Interviewer: The target is the acyl carrier protein of Pseudomonas viridiflava: MDAEANREELTQEIIELFVSIIGFTPREAVSAQTNFIKDFDIIDDDLTCFMMQVKWRYKLNPDPGWQKIETIDEVVNLVMGKR

The starting minibinder is: MSEEDKEYVERIRALIKEAAEELKKSKDPSVIIKLILFLADILVNFLQEHEDEESEEIAEELKDMVSEYVKEFFRRRRAERRRERRRRRRRRRR

The predicted pose of the binder on its target:
């Protein structure tokens, strides 16, 4: 199982998690390039809600350093690097 | 898990449930959801350190419970955004 296949699978999992939690966007409207702020006006507290779910699902460290994360792809990078 | 650890877990769970009731009726749910997430994260980390089946089951139950609170929070945010868009349209038409 190569790293690129793992990355794509992880990307889809994170997108599905995002759609499930947000609850007001169709799955096909979200991609790795989706920007939380520009596309959904998700900032500060809203982003923290989602990132906490990511932290728990992938068992990331208590302080995963997500203050500068803006896109789904950057969340994938965080999980790949902390896994 | 020790009896003291179990008592600690139950106290934090009670606080989370109380905060969740306030979430339903609060005019500023962002403050309440942050409190819920803060308490839940403390408890999840505490439970994960124990690495036994009972602690894992409690942690999974907690994560599921909080996920539902977060979904409710976003549902309310969507409704608020819709109302704000309608107010802006009405003002522009005048």
């Amino acid at each position: 199982m190569d790293a690129e296949a793992n990355r794509e699978e992880l990307t889809q999992e994170i997108i599905e998690l995002f759609v499930s939690i947000i609850g007001f966007t169709p799955r096909e409207a979200v991609s790795a390039q989706t920007n939380f702020i520009k596309d959904f006006d998700i900032i500060d507290d809203d982003l923290t809600c989602f990132m906490m779910q990511v932290k728990w699902r992938y068992k990331l460290n208590p302080d995963p350093g997500w203050q500068k994360i803006e896109t789904i792809d950057e969340v994938v990078n965080l999980v790949m690097g902390k896994r | 898990m020790s009896e003291e650890d179990k008592e600690y877990v139950e106290r934090i769970r009670a606080l989370i449930k109380e905060a969740a009731e306030e979430l339903k009726k609060s005019k500023d749910p962002s403050v309440i959801i942050k409190l819920i997430l803060f308490l839940a994260d403390i408890l999840v980390n505490f439970l994960q350190e124990h690495e036994d089946e009972e602690s894992e089951e409690i942690a999974e139950e907690l994560k599921d419970m909080v996920s539902e609170y977060v979904k409710e929070f976003f549902r309310r945010r969507r409704a608020e955004r819709r109302r704000e868009r309608r107010r802006r349209r009405r003002r522009r038409r005048r």

Designer: All structures here, and the effects of every mutation, are inferred from computer predictions rather than measured.

Interviewer: The first round combines D41Y, S67A and K71Y. Binder D41 packs against target M52, forms a salt bridge with K55 and hydrogen-bonds to W56. Binder S67 grazes target Q53, and binder K71 grazes target S20 and I21. Do these mutations make it stick better?

Designer: No, predicted binding is far worse, with no reliable bound arrangement, so the starting design remains the current lead. Tyrosine cannot replace the aspartate's salt bridge, which may matter, but no mutation is tested alone.

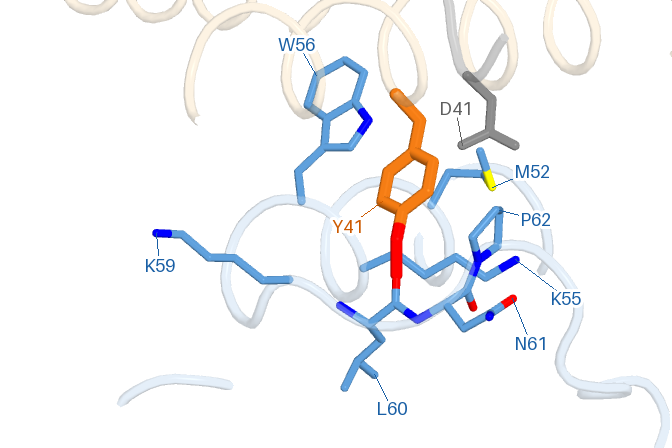
D41Y is shown with target M52, K55 and W56, with the old side chain gray, the new one orange and target residues blue. Here and below, any dashes link polar atoms that lie close in one sampled model; some don't hold up in repeat predictions, and the text doesn't count them.

Interviewer: Next, S67A returns with F74I. Binder F74, on helix 3, lies against target I21, I22, D46 and C49. Which way does binding move?

Designer: Upward in the prediction, and this becomes the current lead. I74 rests on target I22, F24 and D46, while A67 only brushes I21 and Q53. Binder Q48 also gains contacts with target W56 and K59. A smaller hydrophobic residue at 74 may let the helices settle differently, though either mutation could be responsible.

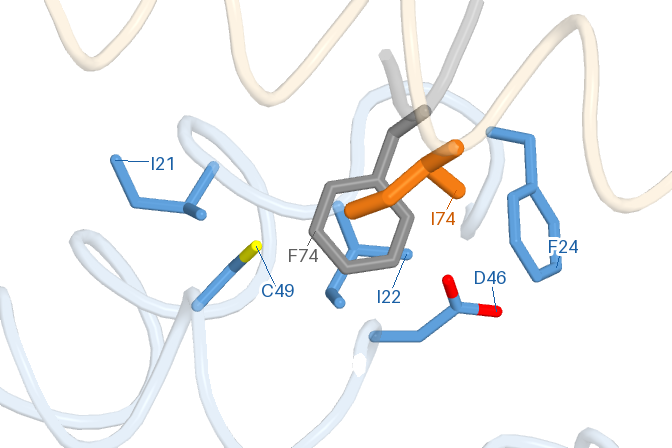
F74I is shown with target I21, I22, F24, D46 and C49.

Interviewer: What does I74L do, replacing the isoleucine that now touches target I22, F24 and D46?

Designer: It impairs predicted binding, so isoleucine stays. Leucine touches target I21, I22 and D46, and binder D41 stops packing on target W56. The two side chains are equally large, so shape probably matters in this largely hydrophobic patch.

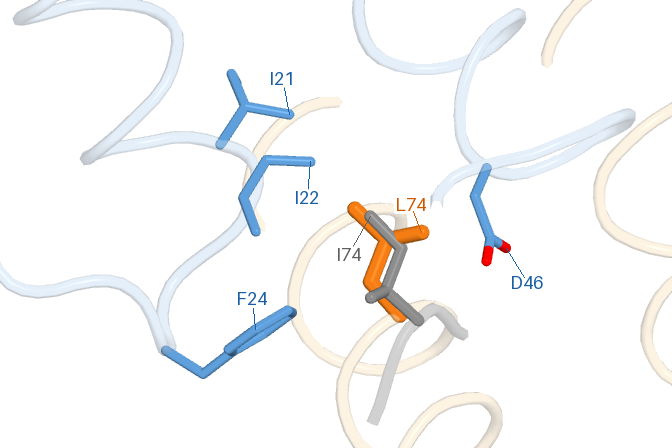
I74L is shown with target I21, I22, F24 and D46.

Interviewer: Binder S30, on helix 2, hydrogen-bonds to target D45. Is S30R expected to gain affinity?

Designer: No, predicted affinity is about the same, and serine stays. Arginine packs against target D45 and forms a salt bridge, perhaps merely trading one polar contact for another of similar value.

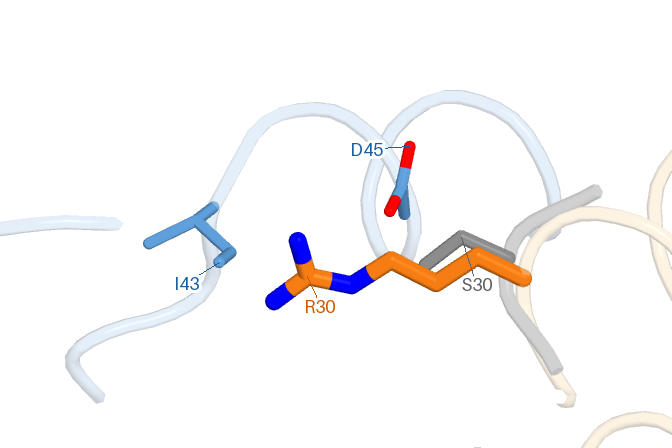
S30R is shown with target I43 and D45.

Interviewer: Binder K63, on helix 3, packs against target W56, and its backbone hydrogen-bonds to Q53. True or false: K63I would favor binding.

Designer: True, by a large predicted margin, making this the current lead. I63 keeps those contacts and adds packing on target R57. Binder E56 now pairs with target K59, and binder K71 with target S20. Isoleucine probably suits the tryptophan's flat ring while removing a positive charge near the target's arginine.

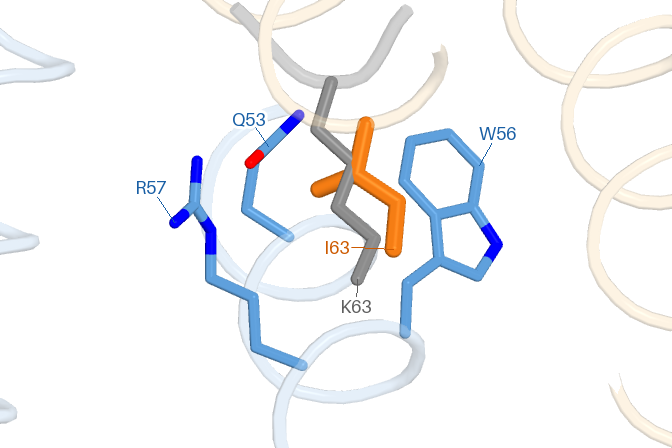
K63I is shown with target Q53, W56 and R57.

Interviewer: Now come S30A, V44I and A79E. Binder S30 bonds to target D45, binder V44 touches target W56, and binder A79 has no consistent partner. Is the fit any tighter?

Designer: No, predicted binding is far worse, with no dependable placement, and none is kept. Alanine cannot make the serine's hydrogen bond, and glutamate adds negative charge, but the cause is unresolved.

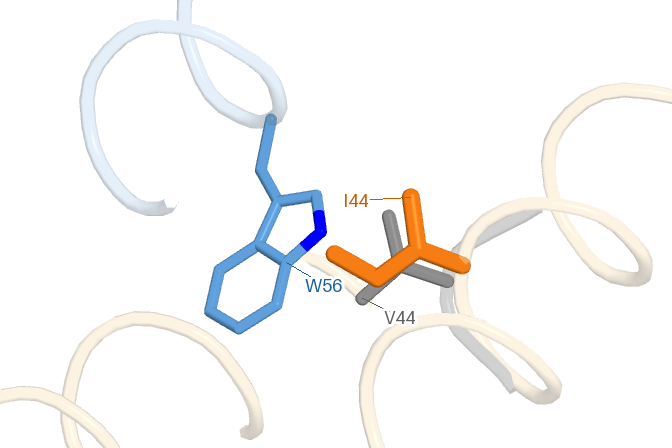
V44I is shown with target W56.

Interviewer: Take V44I alone, at that helix 2 contact with target W56. In which direction does binding go?

Designer: The prediction shows no real change, so valine stays. Isoleucine packs on the same tryptophan, apparently with room for its extra carbon. That points to S30A, A79E or the combination as the previous round's problem.

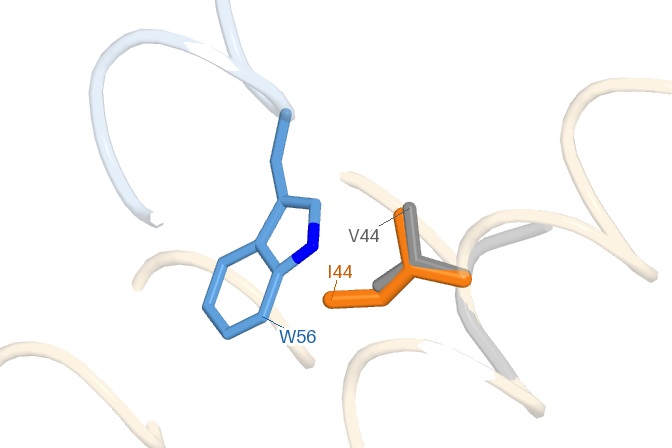
V44I is shown on the current lead with target W56.

Interviewer: Binder Q48 touches target K59 and hydrogen-bonds to the W56 backbone. Binder V70 packs on target C49, and binder R77 forms a salt bridge with target D45. What do Q48Y, V70M and R77D do together?

Designer: They enhance predicted binding, and all three enter the current lead. Y48 keeps the glutamine's contacts, while M70 stretches across target C49, Q53 and W56. D77 sits against target D46, an awkward meeting of like charges. However, binder K34 gains a salt bridge to target D45, and binder R78 bonds to the backbone of target F40 and D41. These gains may outweigh the repulsion, but no single mutation can take the credit.

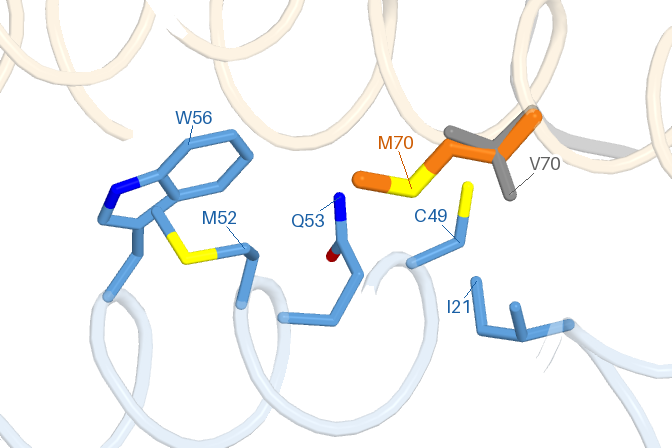
V70M is shown with target I21, C49, M52, Q53 and W56.

Interviewer: With binder D77 beside target D46 on helix 3's contact face, does D77P raise affinity?

Designer: No, it sharply reduces predicted affinity and is dropped. Proline makes no lasting target contact, the binder shifts, and binder S30 loses its bond to target D45. Proline removes the repulsion but lacks the backbone hydrogen a helix needs, so it probably distorts helix 3.

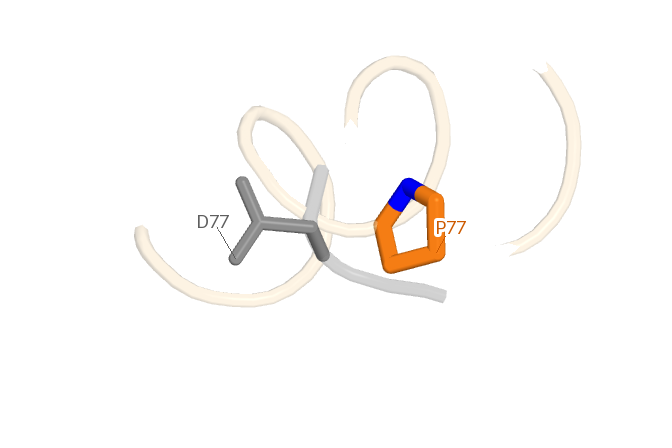
D77P is shown, with no target residue near enough to draw.

Interviewer: Binder V66, also on helix 3, packs on target W56. True or false: V66A would help binding.

Designer: False; it is predicted to hurt greatly, so valine stays. Alanine still touches the tryptophan, so the contacts alone don't explain the loss. The smaller side chain may leave a gap beside the ring or weaken the binder's own packing.

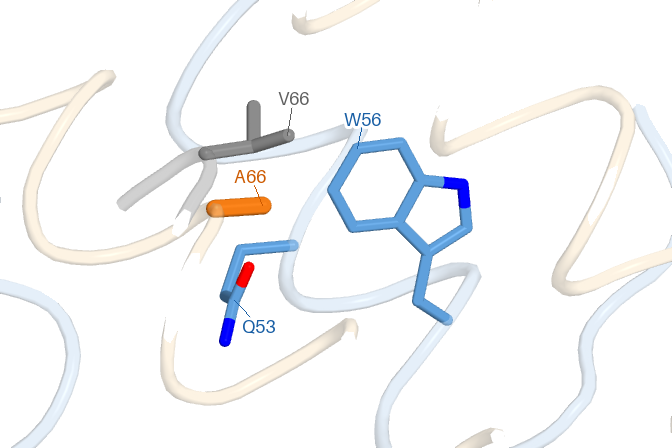
V66A is shown with target Q53 and W56.

Interviewer: Farther along that helix, binder R81 forms a salt bridge with target D46 and hydrogen-bonds to the backbone of target D41. Does R81E improve the grip?

Designer: No, predicted binding is far worse, with no trustworthy complex, and arginine stays. Glutamate can make neither interaction and would probably be repelled by this acidic patch.

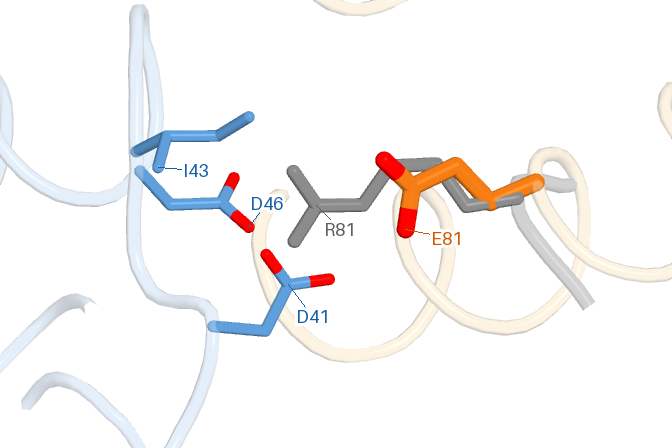
R81E is shown with target D41, I43 and D46.

Interviewer: Binder E56 and D64 form salt bridges with target K59 and R57, respectively. Where do E56D and D64H send binding?

Designer: Steeply downward in the prediction, which finds no convincing docking, so neither is kept. Aspartate has a shorter reach than glutamate, and histidine lacks the negative charge. Either could disrupt pairing with the target's basic residues.

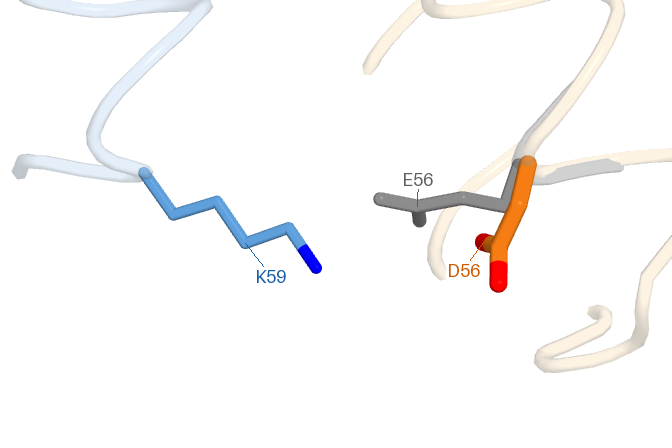
E56D is shown with target K59.

Interviewer: Next are K71R, D77E and R78Y. Binder K71 bonds to target S20 and packs on I21, and binder D77 adjoins target D46. Binder R78 packs on target F24 and bonds to the F40 and D41 backbone. What is their effect?

Designer: They impair predicted binding, leaving the current lead unchanged. R71 only packs on target S20, E77 has no steady partner, and Y78 keeps target F24 but gives up the backbone bonds. The lost hydrogen bonds are a plausible cause, though each mutation's share is unknown.

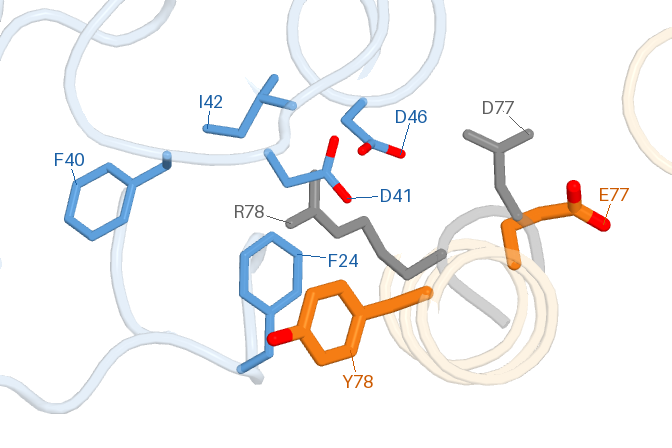
R78Y and D77E are shown with target F24, F40, D41, I42 and D46.

Interviewer: Do A67D, I74V and R78K gain affinity? Binder A67 skims target I21, Q53 and R57, binder I74 now rests on target I21, I22 and D46, and binder R78 holds target F24 and the F40 and D41 backbone.

Designer: No, predicted affinity falls greatly, and all are discarded. D67 gains a salt bridge with target R57, but V74 and K78 hardly reach the target. The binder shifts, and its M70 leaves target Q53 and W56. The new charge pair apparently cannot compensate for the lost packing and hydrogen bonds.

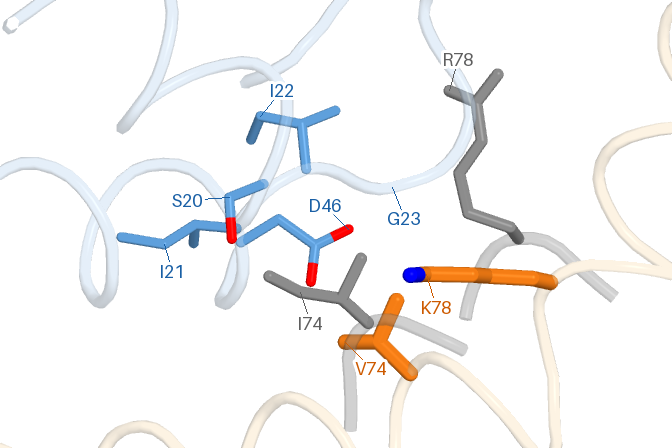
I74V and R78K are shown with target S20, I21, I22, G23 and D46.

Interviewer: Binder Y48 touches target K59 and bonds to the W56 backbone, while binder R81 engages target D41 and D46. True or false: Y48F with R81Y would favor binding.

Designer: False; predicted binding is far worse, with no credible bound position, so neither stays. Phenylalanine lacks tyrosine's hydrogen-bonding hydroxyl, and Y81 lacks the positive charge. The latter fits the R81E result, although both may contribute.

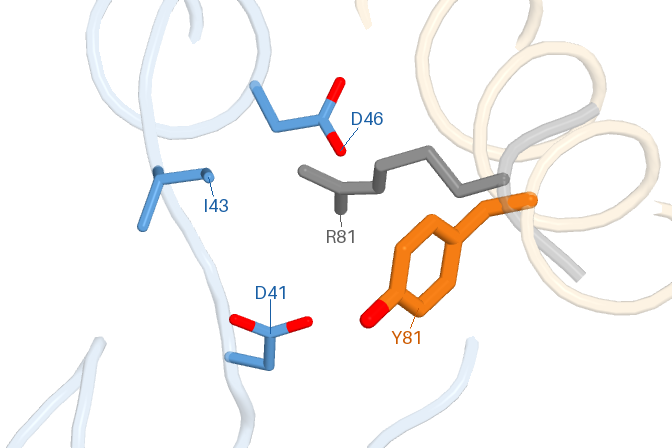
R81Y is shown with target D41, I43 and D46.

Interviewer: Consider E56L, I74R and R81G. Binder E56 pairs with target K59, binder I74 packs on target I21, I22 and D46, and binder R81 pairs with target D46. Does this version stick better?

Designer: No, it is predicted to bind far worse and is set aside. L56 and G81 have no stable contacts, and binder M70 loses target Q53 and W56. R74 forms a salt bridge with target D46 but abandons I21 and I22. That bridge seems a poor exchange for the hydrophobic packing and charge pairs lost.

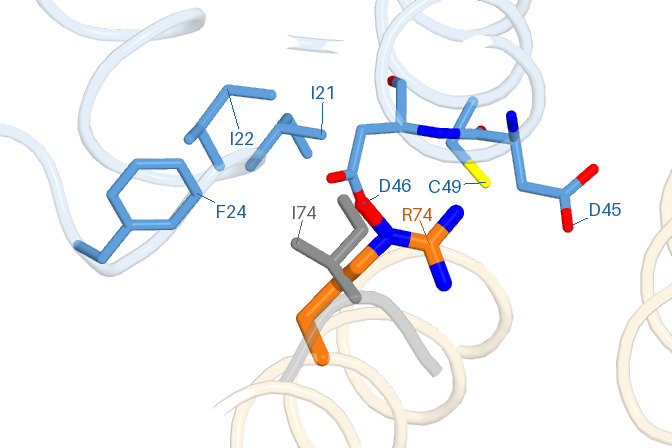
I74R is shown with target I21, I22, F24, D45, D46 and C49.

Interviewer: Which design comes out best overall?

Designer: The one from round eight, carrying Q48Y, K63I, S67A, V70M, F74I and R77D. It has a confidently modelled interface and is predicted to bind far better than the start. Its sequence is: MSEEDKEYVERIRALIKEAAEELKKSKDPSVIIKLILFLADILVNFLYEHEDEESEEIAEELIDMVAEYMKEFIRRDRAERRRERRRRRRRRRR

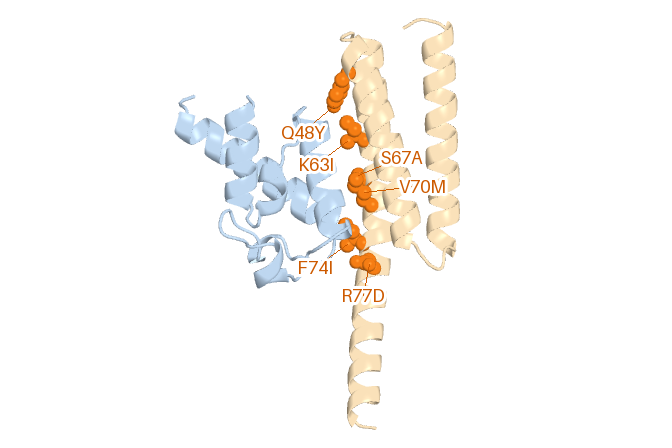
The final complex shows the target in pale blue, the binder in pale orange and the mutated side chains as orange spheres.

Interviewer: What does this target want from a binder?

Designer: The predictions favor hydrophobic packing around target W56, supplied by binder A40, V44, I63, V66 and M70. Isoleucine at 63 gives the clearest single gain, position 66 needs more than alanine, and 44 accepts valine or isoleucine. Against target I21 and I22, binder position 74 prefers isoleucine to leucine.

Around that packing, they favor complementary polar groups. Binder acids D41, E56 and D64 meet target K55, K59 and R57, and binder Y48 bonds to the target W56 backbone. Binder S30, K34, R78 and R81 engage the target's acidic stretch from F40 to D46. Support is strongest for arginine at 81, since most of the others are changed only in combinations.

The predictions argue against proline at binder position 77, a negative charge at 81, and giving up hydrophobic packing or backbone hydrogen bonds for a new salt bridge.